Recognition of ThiS by an antibody Fv

How does an antibody hold a small protein by its strands and turns, where exposed backbone and charged side chains lie beside hydrocarbon? Every polar group it covers gives up water and needs a partner in return, while nonpolar surfaces must be matched in shape. The target here is the bacterial thiamine biosynthesis protein ThiS. All structures and binding outcomes below are computed, and none has been measured.

Target: MDNRRRIMNITLNGKEKEIAENTSVENLVNELKLKDTPIVAEISGKIIKPENYSSAILEEGNIVELIRFVGGG

Starting design: VH: EVQLQQSGPELVKPGASVKMSCKASGYTFTRHLMHWVKQKPGQGLEWIGFIFPYNGNTKYNEKFKGKATLTSDKSSSTAYMELSSLTSKDSAVYYCARGNTGDIPGQYWGQGTTLTVSS VL: DVLMTQTPLSLPVSLGDQASISCRSSQSQLQSIDLNDLEWYLQKPGQSPKLLIYKISDRLSGVPDRFSGSGSGTDFTLKISRVEAEDLGVYYCFQAFPGQNTFGGGTKLEIK

Modelled complex:
């Protein structure tokens, strides 16, 4: 039972990031305080729609890209 | 001790391909990105891309798509880069570098592989 | 494409001087999350690059405290409070972006 909660490695916007096993895209977005920010989420080339954030479970080696809309000035 | 040992220098003719290697030791190979970086003589660093050896996922600088192909072999803890359709513009030193883990940044670089493309 | 512009390209100094190196990212068509995970590297002649600073301002273990990083958004600075001979070489900034990672063009710190 030494590994009851495992740490996984993904990339986030080109950098390695450690996350807990069973982390969803929703969990990641909340951790980054982006819940109310208009973003596009992509996992290994596939867009994840906001209604699917809670069911999209991250896996070791996923390439995650989060893109915020930067509004006009 | 983390070490990245790169393959030896290569002298090749234009139009050929080359595959160079980066053998990792001292850490769990599959849990870290392996980056590749180009440096032409007397010039700056250019990021080529990375591979995540756990599953083979890659990300490339757009400039190197179609030129570079990144692969890895978990059983030998070795990352590879193949460069295709070589020209003199591909002559450079190529580095592998281990990606960081957020809390322990990537601080390990290979010694570099010199590629010379000459007619 | 996102460009990282470093200034100056060459920075001649006397030993003991304070040095300051600037890195600015372009505002590309890519919209980024404000993660600001900028790194600084030093490459001495004949050597592989060496990481000095990560997360904008965090020094890697063993890096002297005369090195400091700062900045946010698109503008970042590396300062060296008292330049020593071992500090000479070419400094590169590096930042990850959605779609690509990129190095700055380099700043050569050299004796005037």
């Amino acid at each position: 039972m030494d590994n009851r909660r495992r740490i996984m490695n993904i990339t986030l916007n080109g950098k390695e990031k450690e996350i807990a096993e069973n982390t969803s895209v929703e969990n990641l977005v909340n951790e980054l305080k982006l819940k109310d920010t208009p973003i596009v989420a992509e996992i290994s080339g596939k867009i994840i729609k906001p209604e699917n954030y809670s069911s999209a479970i991250l896996e070791e080696g996923n390439i995650v890209e989060l893109i915020r809309f930067v509004g006009g000035g | 001790e983390v070490q990245l040992q790169q393959s030896g220098p290569e002298l090749v003719k234009p139009g050929a391909s080359v595959k160079m290697s980066c053998k990792a030791s001292g850490y769990t190979f599959t849990r870290h990105l392996m980056h590749w970086v180009k440096q032409k003589p007397g010039q700056g660093l250019e990021w080529i891309g990375f591979i995540f050896p756990y599953n083979g996922n890659t990300k490339y600088n757009e400039k190197f798509k179609g030129k570079a192909t990144l692969t890895s072999d978990k059983s030998s803890s070795t990352a590879y880069m193949e460069l295709s359709s070589l020209t003199s513009k591909d002559s450079a030193v190529y580095y592998c570098a281990r990606g960081n883990t957020g809390d322990i940044p990537g601080q390990y670089w290979g010694q570099g592989t010199t590629l010379t493309v000459s007619s | 494409d996102v460009l990282m512009t470093q200034t100056p390209l060459s920075l001649p100094v006397s030993l003991g001087d304070q040095a300051s190196i600037s890195c600015r990212s372009s505002q590309s068509q890519l919209q980024s999350i404000d993660l600001n995970d900028l790194e600084w590297y030093l490459q001495k002649p004949g050597q592989s690059p060496k990481l000095l600073i990560y997360k904008i301002s965090d020094r890697l273990s063993g890096v002297p405290d005369r090195f400091s990083g700062s900045g946010s958004g698109t503008d970042f600075t590396l300062k060296i409070s008292r330049v020593e001979a071992e500090d000479l070489g070419v400094y590169y900034c590096f930042q990850a972006f959605p779609g690509q990672n990129t190095f700055g063009g380099g700043t050569k710190l050299e004796i005037k």

Binder residues carry HC (heavy chain) or LC (light chain), and unprefixed residues belong to the target. Numbering runs sequentially along each chain rather than following an antibody scheme. Each mutant is made from, and compared with, the running best, initially the starting design.

1. The first mutant combines HC p.Tyr54Arg/p.Gly99Glu with LC p.Glu39Pro/p.Asn101Lys. HC Tyr54 lies against Glu60, HC Gly99 grazes Glu16, LC Glu39 forms a salt bridge with Lys15, and LC Asn101 hydrogen-bonds to the Gly14 backbone. This form is predicted to grip the target far less tightly. No reliable pose emerges. Removing the partner of Lys15 while adding a cation nearby is one plausible cause.

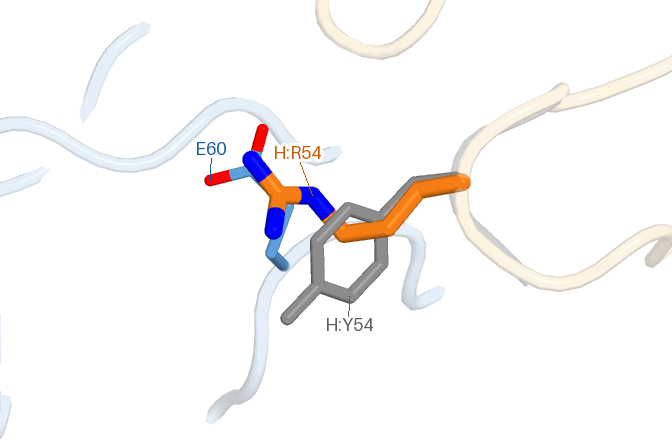
HC p.Tyr54Arg near Glu60, overlaid on the earlier pose, with the old side chain gray, the new one orange and the target blue. Each close-up shows one of several predicted models, with close polar atoms joined by dashes; the text goes by what most predictions agree on, which may be fewer bonds.

2. In HC p.Phe52Tyr/p.Thr58Ser with LC p.Ala96Met, the original phenylalanine covers Asn9, Ile10, Thr11 and Gly61, the threonine brushes Ile63, and the alanine meets Gly14 and Lys15. The replacements probably make no difference to predicted binding. HC Tyr52 hydrogen-bonds to Glu60 but leaves Ile10 and Thr11, perhaps an even trade. The other positions keep their partners.

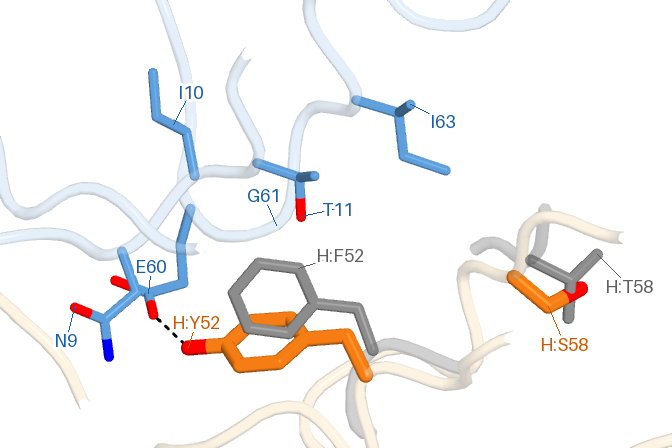
HC p.Phe52Tyr/p.Thr58Ser with Asn9, Thr11, Glu60, Gly61 and Ile63.

3. HC p.Asn100Arg joins LC p.Gln31Leu/p.Ser32Leu. HC Asn100 makes a backbone hydrogen bond with Glu16, LC Gln31 rests against Val70, and LC Ser32 skims Arg68. Modelled binding is sharply reduced. The complex cannot be placed with confidence, so contacts offer no explanation, although an arginine near Lys15 could be repelled.

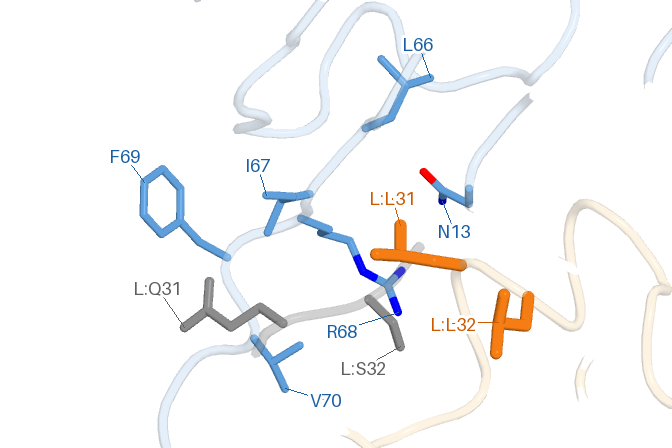
LC p.Gln31Leu/p.Ser32Leu, overlaid on the earlier pose, near Ile67, Arg68 and Val70.

4. LC p.Pro98Phe alters a CDR-L3 residue seated against Asn13 and Ile67. The computed consequence for complex formation is a loss. The pose becomes uncertain. Proline is compact and restrains its backbone, so phenylalanine may crowd the site or loosen the loop.

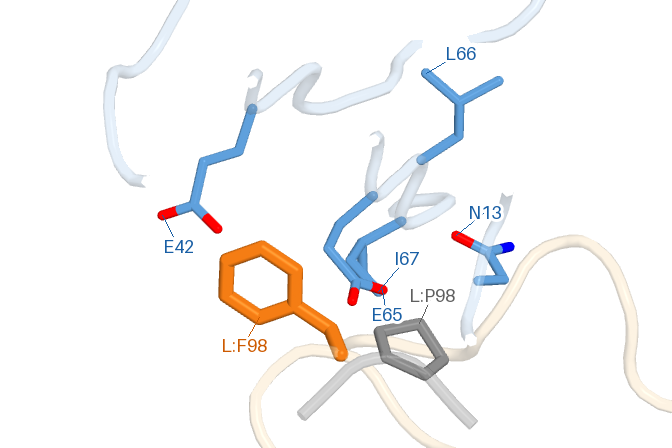
LC p.Pro98Phe beside Asn13, Glu65 and Ile67.

5. LC p.Phe94Gln changes a CDR-L3 residue with no persistent target contact. This form is predicted to grip more tightly and becomes the running best. LC Gln94 hydrogen-bonds to Lys15. Its amide oxygen can accept a bond from the lysine ammonium group, which likely explains the advantage.

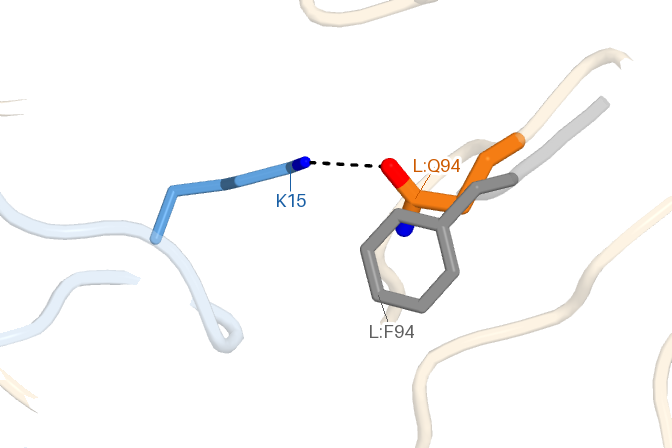
LC p.Phe94Gln and Lys15.

6. Next comes HC p.Leu33Ala/p.Phe52Tyr with LC p.Phe97His. HC Leu33 touches Thr11 and Glu16, bonding to the latter through its backbone. HC Phe52 spans Asn9 to Thr11 and Gly61, and LC Phe97 grazes Asn13. The combination probably improves modelled binding and is carried forward. HC Ala33 keeps the backbone bond, HC Tyr52 bonds to Glu60, and LC His97 stays peripheral. HC Arg31 picks up the Ile7 backbone, while HC Asn55 releases Gly61. Less bulk may let the loops settle, but no single replacement can be credited.

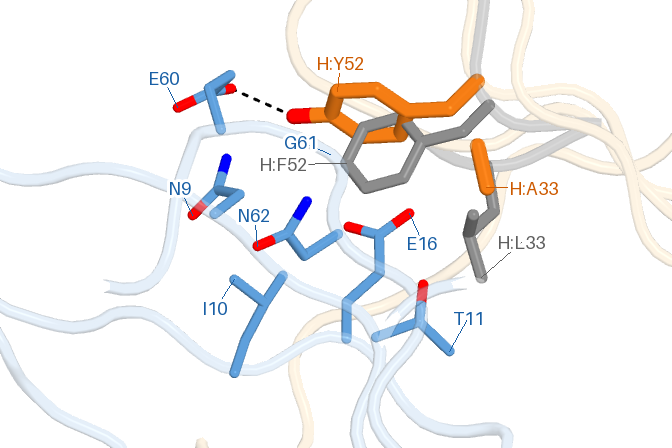
HC p.Leu33Ala/p.Phe52Tyr among Asn9, Thr11, Glu16, Glu60 and Gly61.

7. HC p.Asn100Asp/p.Pro105Lys is paired with LC p.Asp34Asn. Only HC Asn100 has a steady contact, a backbone-to-backbone bond with Glu16. Predicted binding is essentially unchanged, and the running best stands. HC Asp100 loses that bond, HC Lys105 just reaches Lys15, and LC Asn34 remains unengaged. HC Asn55 recovers its bond to Gly61, possibly compensating.

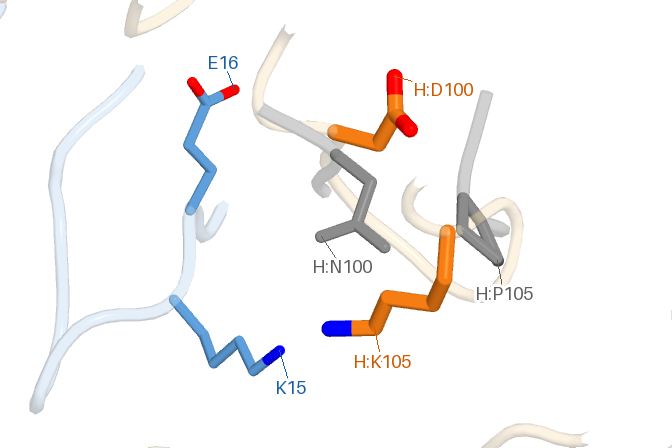
HC p.Asn100Asp/p.Pro105Lys near Lys15 and Glu16.

8. HC p.Asn100Asp now accompanies LC p.Gln31Asp/p.Asn101Leu. The original residues respectively bond to the Glu16 backbone, rest against Val70 and skim Gly14. The expected consequence for complex formation is a loss. HC Asp100 again lacks the backbone bond, LC Asp31 makes only glancing contact with Ile67 and Arg68, and LC Asp37 leaves Lys15. LC Leu101 meets Gly14 and LC Leu30 takes over Val70, apparently too little to repay burying charges or losing contacts.

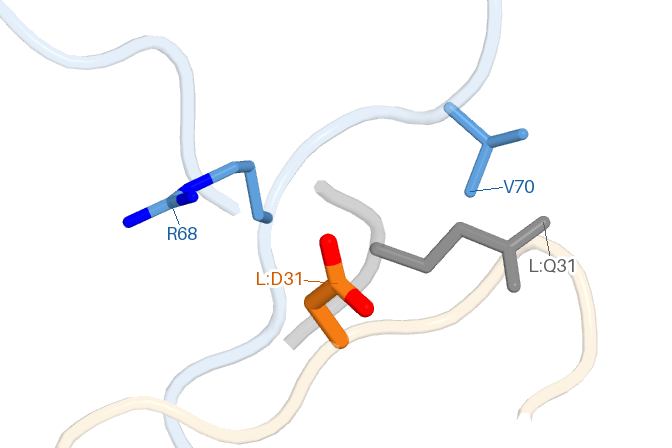
LC p.Gln31Asp with Arg68 and Val70.

9. This mutant carries HC p.Asn100Asp/p.Gly102Asn and LC p.Asp34Asn/p.Leu38Pro. Both HC residues bond backbone-to-backbone with Glu16, while neither LC residue steadily contacts the target. The new form is predicted to grip more tightly and becomes the running best. HC Asp100 now keeps the backbone bond and adds a salt bridge to Lys15, though HC Asn102 gives up its own bond. LC Asn36 gains the Asn13 backbone as LC Asp37 and LC Gln94 release Lys15. Given mutants 7 and 8, the aspartate seems useful only when its surroundings position it suitably.

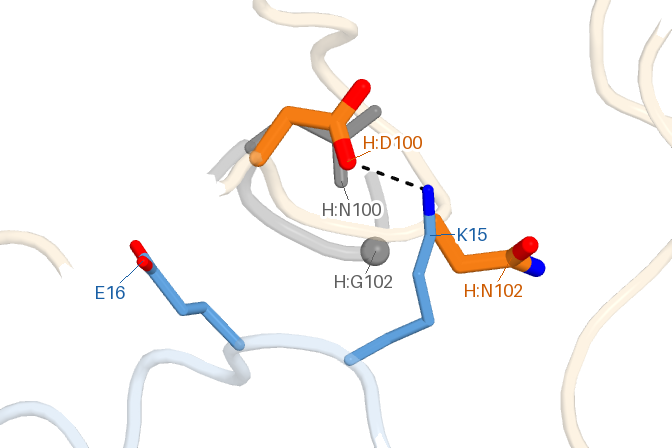
HC p.Asn100Asp/p.Gly102Asn beside Lys15 and Glu16.

10. HC p.Tyr54Arg/p.Thr101Ser is combined with LC p.Ile33Ala/p.Leu35Asp. The HC residues lie against Glu60 and Glu16 respectively. LC Ile33 nestles among Leu34, Ile39, Leu66, Ile67 and Arg68, and LC Leu35 covers Leu12, Asn13 and Leu66. The replacements probably impair predicted binding severely. HC Arg54 forms no salt bridge, HC Ser101 turns to Glu18, LC Asp35 disengages, and HC Asp100 loses its backbone bond. CDR-L1 gains backbone bonds to Leu66, Arg68 and Val70, but these seemingly cannot substitute for buried hydrocarbon.

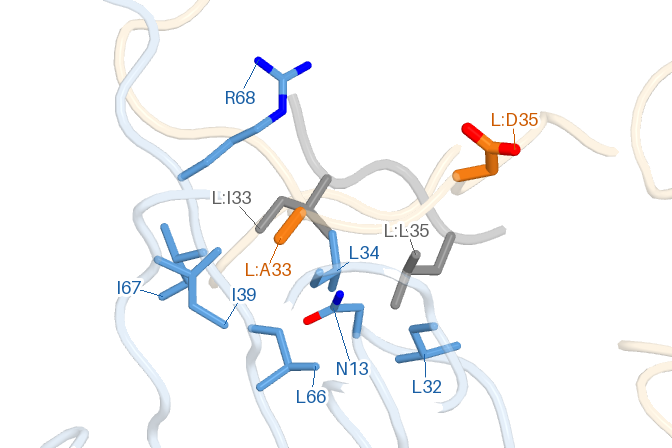
LC p.Ile33Ala/p.Leu35Asp near Asn13, Leu34, Ile39, Leu66 and Ile67.

11. HC p.Arg31Ile replaces a CDR-H1 residue that now forms a salt bridge with Glu60 and bonds through its backbone to Asn9. Computed binding is greatly reduced. HC Ile31 retains only the backbone bond, and HC Thr101 shifts from Glu16 to Glu18. This lone replacement suggests that the long, cationic side chain reaching Glu60 matters considerably.

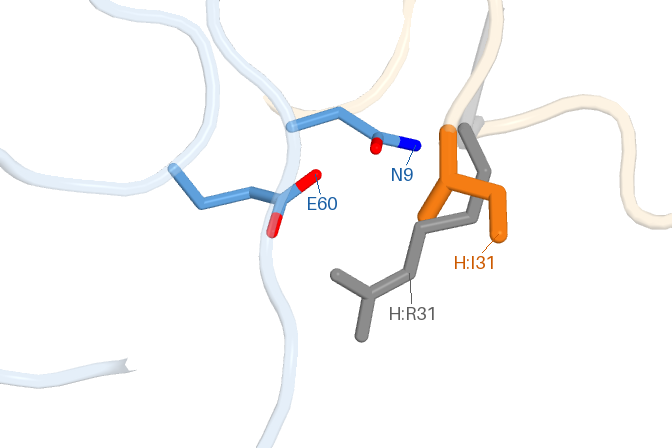
HC p.Arg31Ile with Asn9 and Glu60.

12. HC p.Tyr52Phe/p.Asp100Asn/p.Asn102Gly with LC p.His97Phe restores starting residues. HC Tyr52 bonds to Glu60, HC Asp100 holds Lys15 and the Glu16 backbone, and the others make marginal contacts. The predicted consequence for complex formation is a loss. HC Phe52 returns to the Asn9 strand, HC Gly102 regains Glu16, and LC Phe97 stays marginal. HC Asn100 makes neither of the aspartate's bonds, a likely contributor.

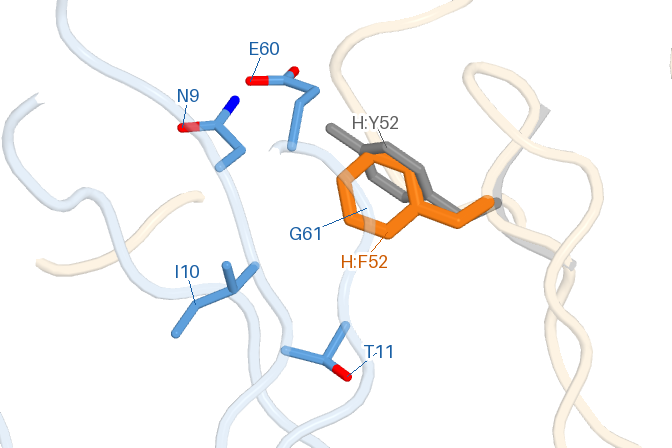
HC p.Tyr52Phe among Asn9, Ile10, Thr11, Glu60 and Gly61.

13. In HC p.Lys59Val/p.Thr101Lys with LC p.Ile33Trp, the original lysine pairs with Glu65, the threonine touches Glu16, and the isoleucine occupies the nonpolar patch around Leu66. This form is expected to grip far less tightly. HC Val59 meets Ile63 instead, HC Lys101 pairs with Glu18, and HC Asp100 loses its backbone bond. LC Trp33 reaches only Leu34 and Leu66. Poor fit of the broad indole and the broken Glu65 pairing may both contribute.

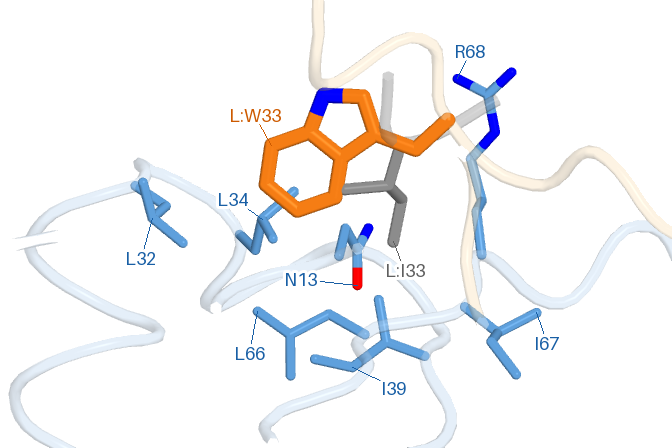
LC p.Ile33Trp near Leu34, Ile39, Leu66, Ile67 and Arg68.

14. LC p.Leu35Ala shortens the CDR-L1 side chain covering Leu12, Asn13 and Leu66. It probably impairs modelled binding. LC Ala35 touches only Lys15, and LC Ile33 loses Ile67 and Arg68. The leucine thus appears both to bury nonpolar surface and to steady its neighbor.

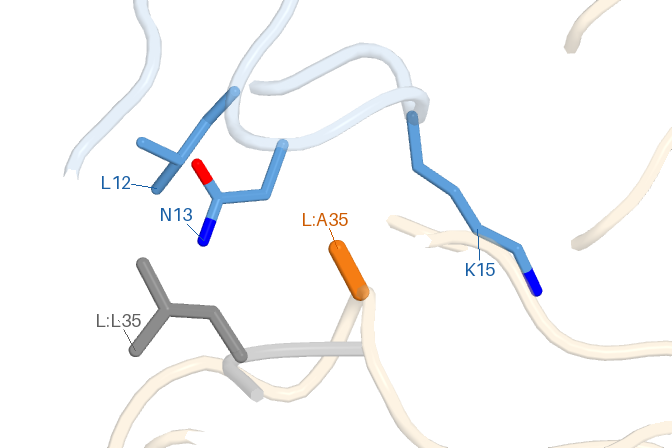
LC p.Leu35Ala near Leu12, Asn13 and Lys15, with the old binder overlaid on the new pose.

15. HC p.Gly99Glu accompanies LC p.Glu39Asp/p.Gly99Asn. HC Gly99 brushes Glu16, LC Glu39 pairs with Lys15, and LC Gly99 bonds through its backbone to Glu65. Predicted binding is sharply reduced. Both LC interactions survive, but HC Glu99 lies against Lys15 without a salt bridge, and HC Asp100 loses its backbone bond. A side chain here may displace CDR-H3, consistent with mutant 1, though neither mutant isolates it.

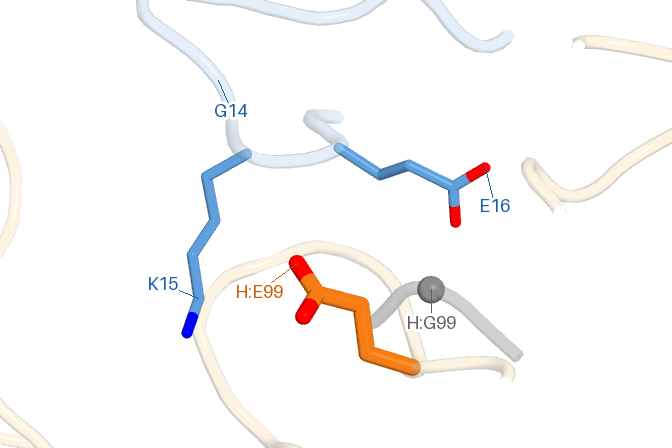
HC p.Gly99Glu beside Gly14, Lys15 and Glu16.

16. HC p.Tyr52Val removes the CDR-H2 ring that bonds to Glu60 and covers Gly61. The computed consequence for complex formation is no appreciable difference. HC Val52 touches Gly61 and Ile63, and HC Asn57 bonds to Ser44, while the loop loses some bonds to the Glu60 and Gly61 backbone. As in mutant 2, the tyrosine hydroxyl appears dispensable.

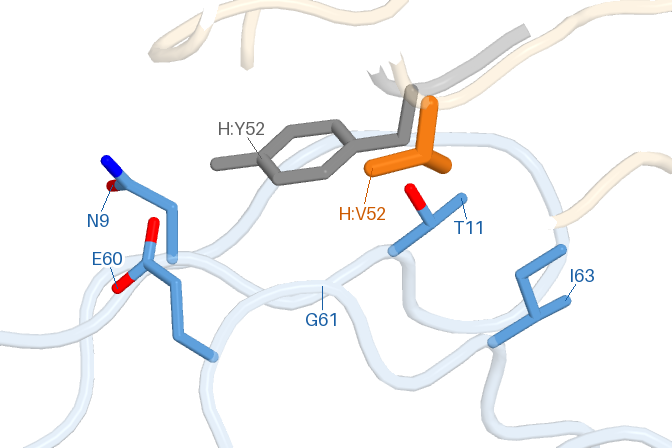
HC p.Tyr52Val near Glu60, Gly61 and Ile63.

The overall best is mutant 9, carrying HC p.Leu33Ala/p.Phe52Tyr/p.Asn100Asp/p.Gly102Asn and LC p.Asp34Asn/p.Leu38Pro/p.Phe94Gln/p.Phe97His. It is predicted to bind far better than the starting design, with moderate confidence in the modelled interface.

Final design: VH: EVQLQQSGPELVKPGASVKMSCKASGYTFTRHAMHWVKQKPGQGLEWIGFIYPYNGNTKYNEKFKGKATLTSDKSSSTAYMELSSLTSKDSAVYYCARGDTNDIPGQYWGQGTTLTVSS VL: DVLMTQTPLSLPVSLGDQASISCRSSQSQLQSINLNDPEWYLQKPGQSPKLLIYKISDRLSGVPDRFSGSGSGTDFTLKISRVEAEDLGVYYCQQAHPGQNTFGGGTKLEIK

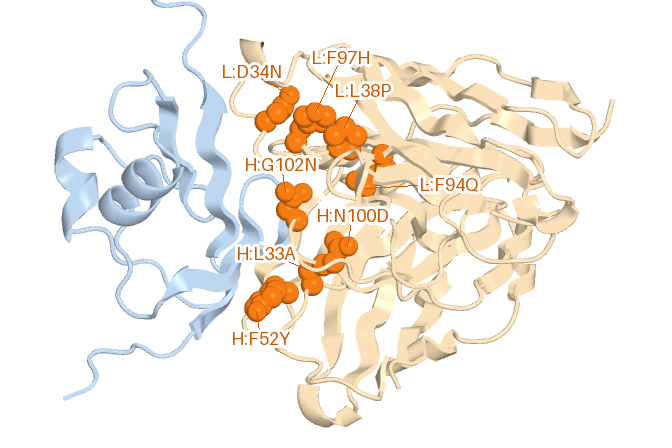
The final complex, with the target pale blue, the binder pale orange and side chains that differ from the start as orange spheres.

For this target, the predictions favor complementary charges alongside a fitted nonpolar contact. Glu60 calls for a long cation at HC Arg31. Lys15 suits carboxylates at LC Glu39 and, when suitably positioned, HC Asp100, while Glu65 pairs with HC Lys59. The patch around Leu66 prefers medium aliphatic side chains at LC Ile33 and LC Leu35, and Asn13 and Ile67 suit the compact LC Pro98. Backbone bonds from HC Ala33 and HC Asp100 hold Glu16, whereas HC position 52 tolerates either an aromatic ring or valine.

Single replacements argue against a nonpolar residue at HC 31, truncation at LC 35 and an aromatic ring at LC 98. Combined replacements warn, less certainly, against resizing LC Ile33, removing the partners of Lys15 or Glu65, and crowding HC Gly99. New polar contacts offer little predicted benefit when they come at the cost of this arrangement.